Nanobody design against a peptidyl-prolyl isomerase

The target is a peptidyl-prolyl cis-trans isomerase from unclassified Candidatus Saccharibacteria.

Target sequence: MPEFTPVGDVSELQATDKTVGDGQTAAENSNVIVQYIGALASNGIIFDTSLDTDQPAAFNLNEVIPGFRQGIIGMKVGGTRQILIPSDLGYGEQGTTGIPPNSDLVFTVSLLNVSN

Starting nanobody, numbered sequentially along the chain: QVQLVESGGGLVQAGGSLRLSCAASGITSKNLAIGWYRQAPGKERELVAGISMNSERKYYADSVKGRFTISRDNAKNTVYLQMNSLKPEDTAVYYCAANFVLKPGYQYWGQGTQVTVSS

All structures and effects reported here come from computational prediction, not from measurement.

We begin with L102F+P104I+G105K+Y106Q in the binder's CDR3. L102 sits in a pocket formed by target Y36, F59, I65, F68 and F107, and P104 rests on target V64 and I65. G105 grazes the target, and Y106 makes no lasting contact. With these replacements in place, predicted binding is weaker than for the starting parent. The model finds no reliable pose. Phenylalanine may crowd the pocket, but any of the four changes could be responsible.

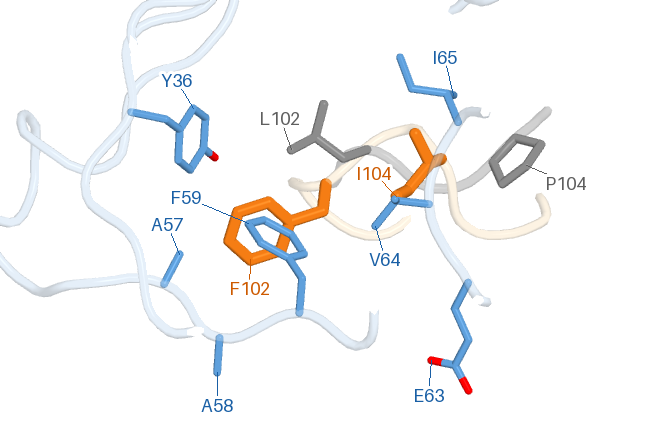
L102F and P104I overlaid near target Y36, F59, V64 and I65, with old side chains gray, new ones orange and target residues blue. The close-ups each come from a single predicted structure, whose polar contacts are dashed; some don't hold up in repeat predictions, and the text doesn't count them.

The N31H+S55V+R57Y mutant is built from the same parent. In CDR1, N31 has no stable contact. In CDR2, S55 touches target D52, while R57 forms a salt bridge with that aspartate and lies against target I46. The mutant is predicted to be much the stronger binder and becomes the parent. The pose shifts: H31 hydrogen-bonds to target Y36 and D48, V55 meets target F47 and D48, and Y57 covers target I45, F47 and G98, bonding to the G98 backbone. Binder N54 and Y37 also gain hydrogen bonds. Together, the added nonpolar contact and hydrogen bonds probably outweigh the salt bridges lost at binder positions 57 and 103.

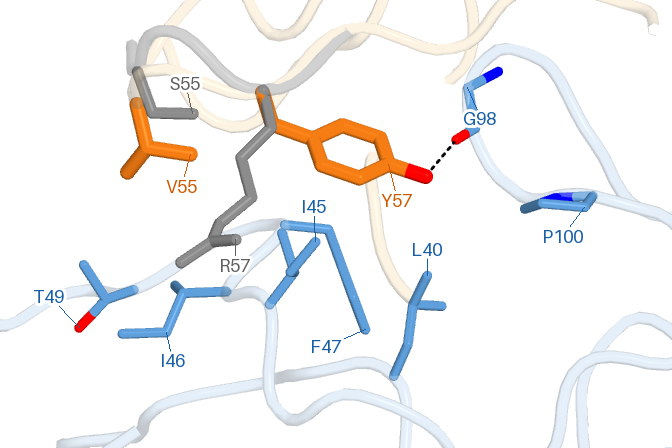
R57Y and S55V overlaid near target I45, I46, F47 and G98.

Let's talk about Y57I+Y59F+Y106I. Besides Y57, this replaces binder Y59, which lies on target G98 and P100, and Y106, which now hydrogen-bonds to target E63. It hurts predicted binding badly. I57 reaches only target I45, F59 keeps only target P100, and I106 touches target T96 instead of E63. Removing three tyrosines likely costs both surface coverage and hydrogen bonds.

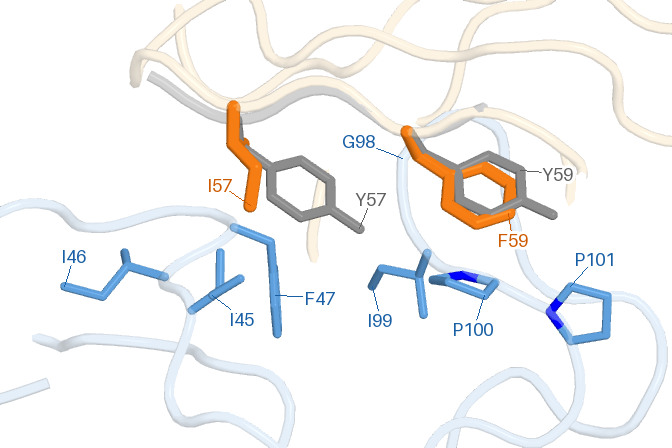
Y57I and Y59F beside target I45, F47, G98 and P100.

Next is N54D+V55G+Y57F+Y106R. Binder N54 hydrogen-bonds to target D48 and the T49 backbone, while V55, Y57 and Y106 make the contacts just described. Given these replacements, predicted binding drops sharply. D54, G55 and R106 hold no lasting contacts, and F57 lies against target L40 and I45 without the G98 bond. Aspartate probably suits position 54 poorly because it brings negative charge toward target D48 and cannot donate hydrogen bonds as an amide does.

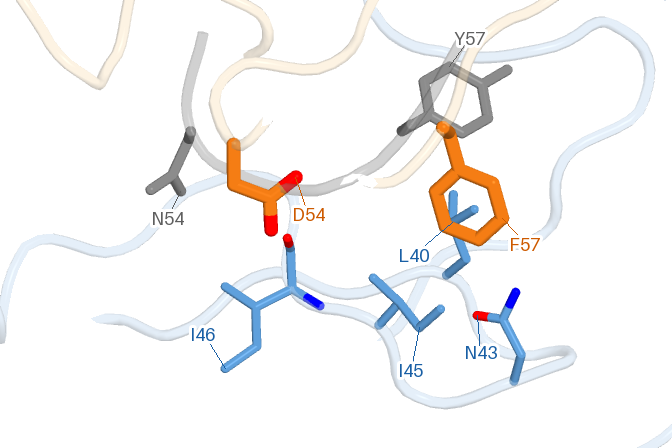
Y57F and N54D overlaid near target L40, N43, I45 and I46.

In A33L+Q107E, the CDR1 residue A33 touches target T97, which the CDR3 residue Q107 only brushes. With this pair in place, modelled binding is stronger than for the parent, and both replacements are carried forward. L33 reaches target I99, and E107 hydrogen-bonds to target T96. A longer nonpolar side chain and a good hydrogen-bond acceptor plausibly complement this loop's isoleucine and threonines, though their shares cannot be separated.

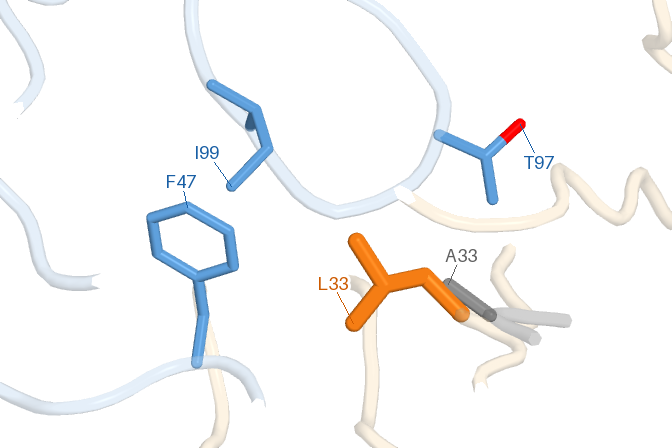
A33L beside target F47, T97 and I99.

The N54D+L102E+E107R mutant alters the binder's amide at target D48, its pocket leucine and its new partner for target T96. It is predicted to be by far the weaker binder. No dependable pose emerges, so explanations are tentative. Placing one carboxylate near target D48 and another in a hydrophobic pocket is probably costly.

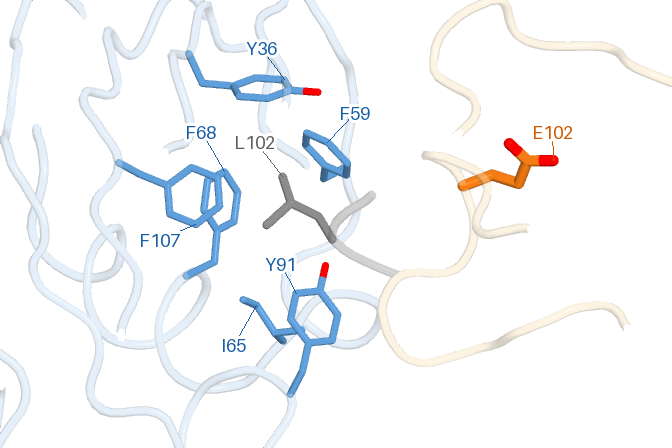
L102E overlaid on the target pocket of Y36, F59, I65, F68 and F107.

Consider Y57W+N99D+L102F. Binder Y57 now spans target I45, I46, F47 and G98, N99 in CDR3 touches target T96, and L102 fills the pocket. The combination greatly harms predicted binding. Again the model cannot place the binder with confidence. Two enlarged side chains may not fit, and the recurrence of L102F makes it a suspect without establishing its role.

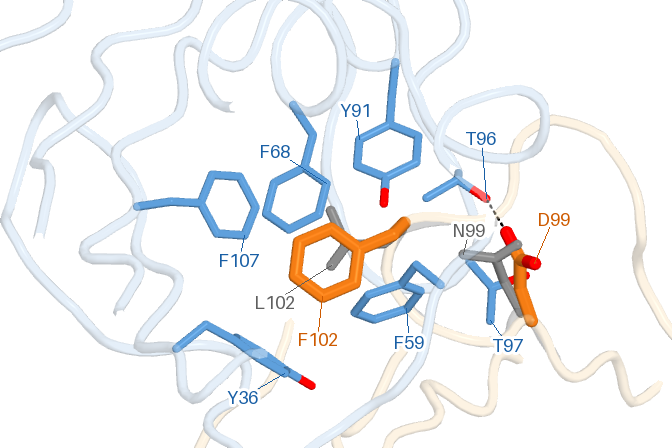
L102F and N99D with target Y36, F59, F68, T96 and T97.

G50A+S52N+Y57T+A98V replaces Y57 and three small binder residues: G50, S52 and A98, which skim target G98, F47 and T97, respectively. Predicted binding falls steeply. N52 and T57 hydrogen-bond to the backbone of target F47 and I46, but the ring's broad contact disappears, and binder V55 loses target F47 and D48. The new hydrogen bonds apparently do not repay the lost packing.

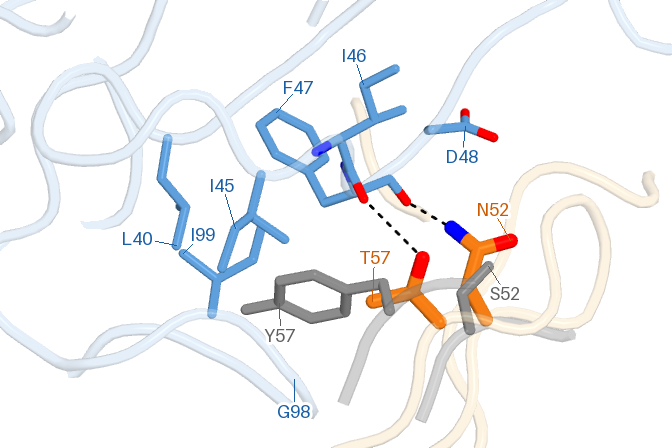
Y57T and S52N beside target I45, I46, F47 and G98.

N99D+K103I+P104E changes CDR3, where N99 touches target T96, K103 lies on target F59, and P104 covers target V64 and I65. With these in place, predicted binding is about the same as for the parent, which is retained. D99 hydrogen-bonds to target T96 and T97, and I103 keeps the contact with target F59. E104 trades proline's packing for a backbone-to-backbone hydrogen bond with target E63. Gains and losses may simply cancel.

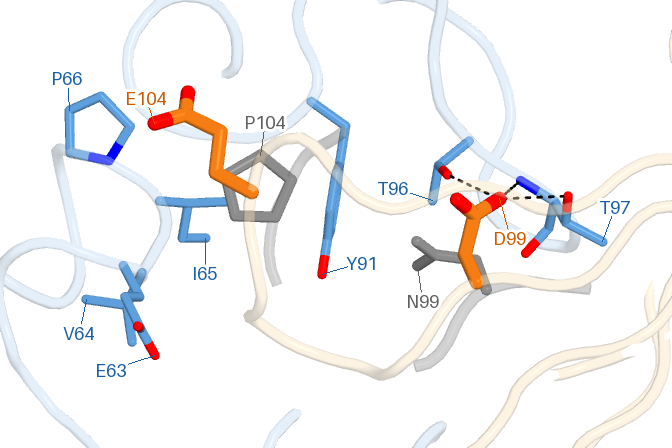
P104E and N99D beside target E63, V64, I65, T96 and T97.

The G50E+V55S mutant changes the binder glycine close to target G98 and the valine lying on target I46, F47 and D48. It is expected to be a much weaker binder than the parent. Its pose is uncertain. Glutamate may find no room at position 50, while serine gives up valine's nonpolar surface.

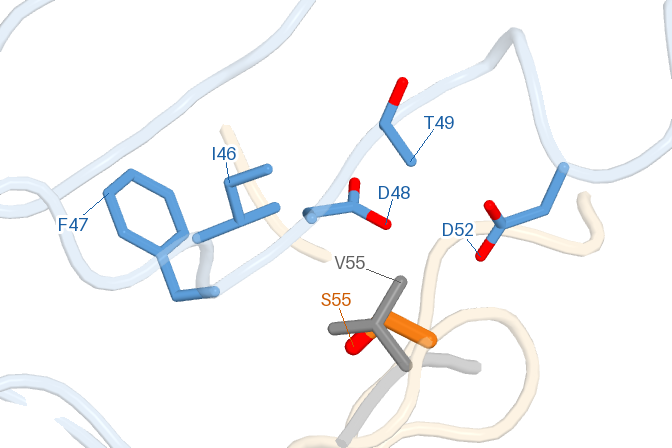
V55S with target I46, F47, D48 and D52.

Let's turn to I34M+Y57R. Binder I34 in CDR1 hardly meets target T97, whereas Y57 covers target I45 to F47 and bonds to G98. The pair is very damaging to predicted binding. M34 remains marginal, and R57 keeps target I45 and F47 but loses I46 and G98. Binder K30 also loses a salt bridge to target D52. The likelier cause is arginine, a flexible, charged substitute for a ring on a largely nonpolar patch.

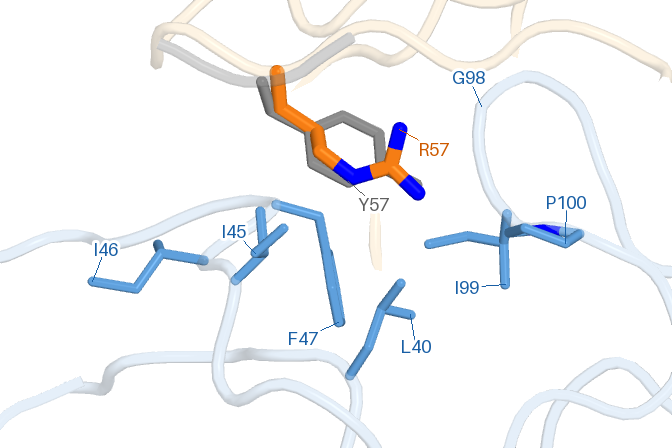
Y57R beside target I45, I46, F47 and G98.

H31R+Y57F+P104G+E107Q touches all three binder loops. H31 bonds to target Y36 and D48, Y57 to G98 and E107 to T96, while P104 rests on target V64 and I65. Computed binding drops a long way. R31 still touches target Y36 and D48 without hydrogen-bonding to them, F57 lacks the hydroxyl for target G98, and binder K30 loses target D52 and T53. These losses seem to outweigh new bonds from G104 to target E63 and from Q107 to target T97.

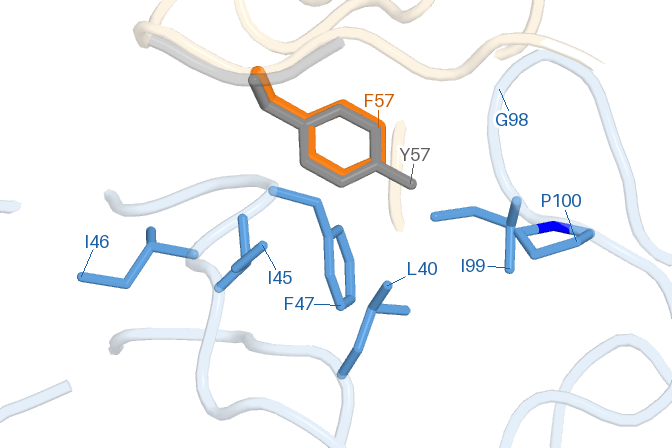
Y57F beside target I45, F47, G98 and I99.

G50L+N54F+E107I puts hydrophobic side chains at the binder's glycine near target G98 and at its hydrogen-bonding partners for target D48, T49 and T96. With these in place, predicted binding is far weaker than for the parent. The model settles on no credible pose. Neither F54 nor I107 can make side-chain hydrogen bonds, and L50 may add crowding.

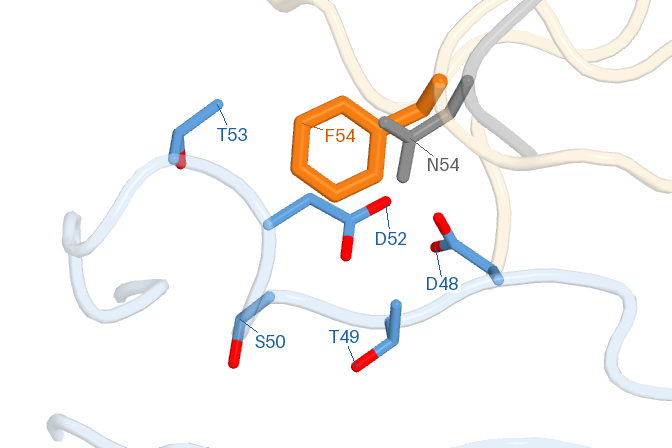
N54F with target D48, T49, S50 and D52.

The G35D+G50R mutant replaces two binder glycines that just reach target T97 and G98, respectively. It is modelled as much the weaker binder. D35 adds little, while R50 hydrogen-bonds to the backbone of both target residues. However, binder Y37 loses its bond to target T97, and binder L47 and Y57 lose their packing against target G98. The glycines probably leave space for this target loop to nestle against the nanobody.

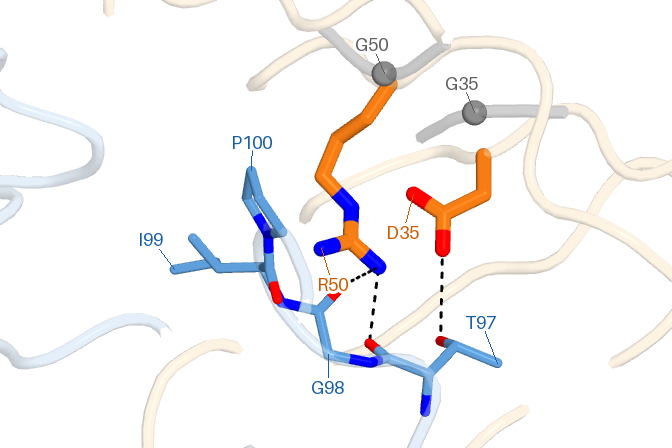
G50R and G35D beside target T97, G98, I99 and P100.

Now take I34M+N99V+K103R+P104E. Binder I34 grazes target T97, N99 touches target T96, K103 lies on target F59, and P104 covers target V64 and I65. This set helps predicted binding, and the mutant becomes the parent. M34 stays peripheral, V99 meets target T97, and R103 keeps target F59 while bonding to the A58 backbone. E104 retains proline's contacts and adds a backbone bond to target E63, plausibly through the backbone NH that proline lacks. P104E also appeared in a mutant with unchanged predicted binding, so the benefit seems to depend on the combination.

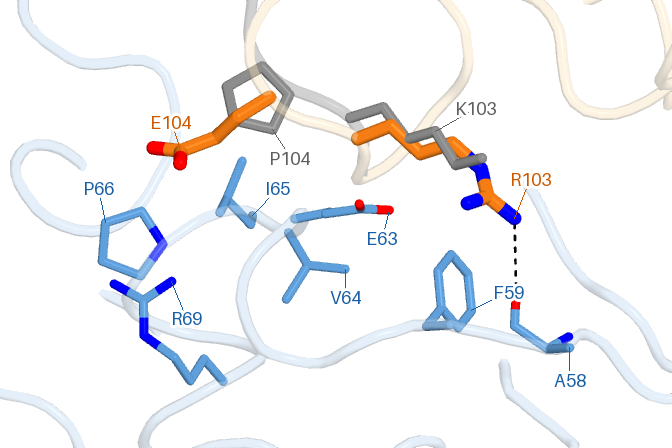
P104E and K103R beside target A58, F59, E63, V64 and I65.

L33F+V55K+Y57W enlarges three binder residues: L33 on target I99, V55 on target I46 to D48, and Y57 on target I45 to F47 and G98. Predicted binding declines severely. Yet F33 touches more of the target, K55 forms a salt bridge with target D52, and W57 keeps a bond to target G98. Binder K30 loses its bonds to target D52 and T53, perhaps through competition with K55, but the contacts do not fully explain so large a drop.

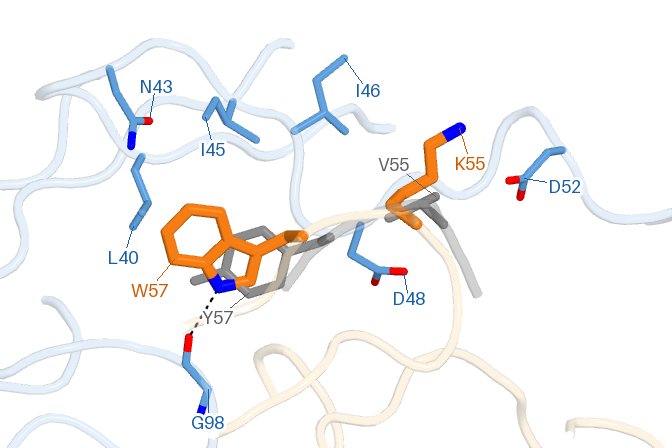
Y57W and V55K beside target L40, I45, D48, D52 and G98.

In K30R+G50A+L102E, the binder's K30 bonds to target D52 and T53, G50 skims target G98, and L102 occupies the pocket. With these replacements, predicted binding is weaker than for the parent. R30 preserves lysine's bonds, and A50 touches target T97. E102 stays in the pocket and hydrogen-bonds to target Y36, but loses the bond to target Y91 and approaches the like-charged target D48. Burying that charge is the most plausible penalty.

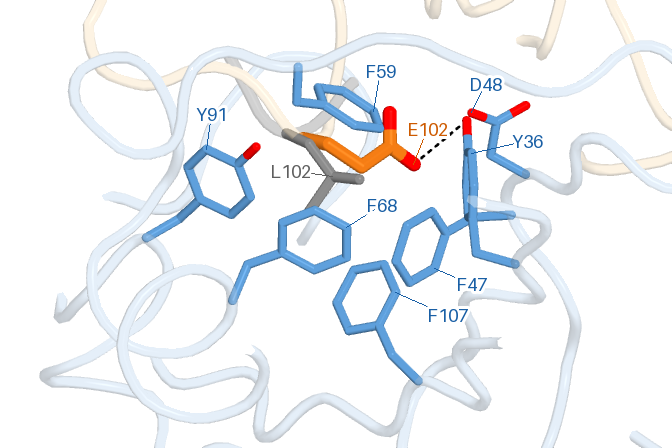
L102E among target Y36, D48, F59, F68 and F107.

The best design overall carries N31H+A33L+I34M+S55V+R57Y+N99V+K103R+P104E+Q107E. It has a confidently modelled interface and is predicted to bind far more strongly than the starting nanobody.

Final sequence: QVQLVESGGGLVQAGGSLRLSCAASGITSKHLLMGWYRQAPGKERELVAGISMNVEYKYYADSVKGRFTISRDNAKNTVYLQMNSLKPEDTAVYYCAAVFVLREGYEYWGQGTQVTVSS

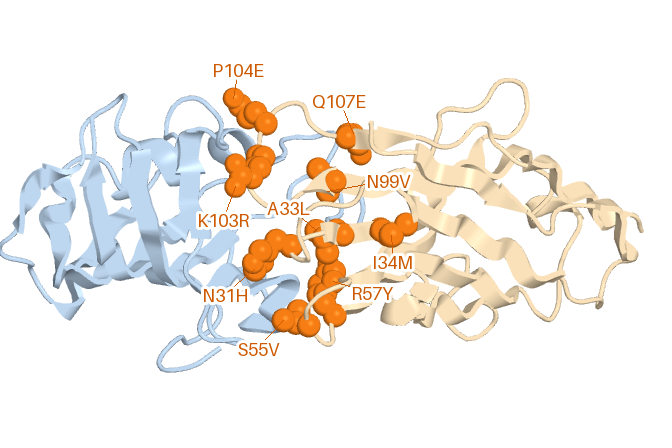
The final complex, with the target pale blue, the binder pale orange and side chains that differ from the start as orange spheres.

Because replacements always came in groups, each preference is an inference. The predictions favor leucine at binder position 102, in the target pocket of Y36, F59, I65, F68 and F107. Beside it, they favor R103 and E104, which bond to the target backbone. They favor tyrosine at 57, combining a ring for target I45 to F47 with a hydroxyl for G98, and a compact valine at 55.

The target's acidic D48 and D52 appear best served by hydrogen-bond donors, H31 and N54, and a positive charge at binder position 30. For the target loop from T96 to P100, the predictions favor nonpolar contact from binder L33, L47, Y59 and V99, hydrogen bonds from Y37 and E107, and the room left by G35 and G50. They argue against negative charge near target D48, an aromatic or acidic residue in the pocket, larger side chains at binder position 50, and new contacts gained by displacing established ones.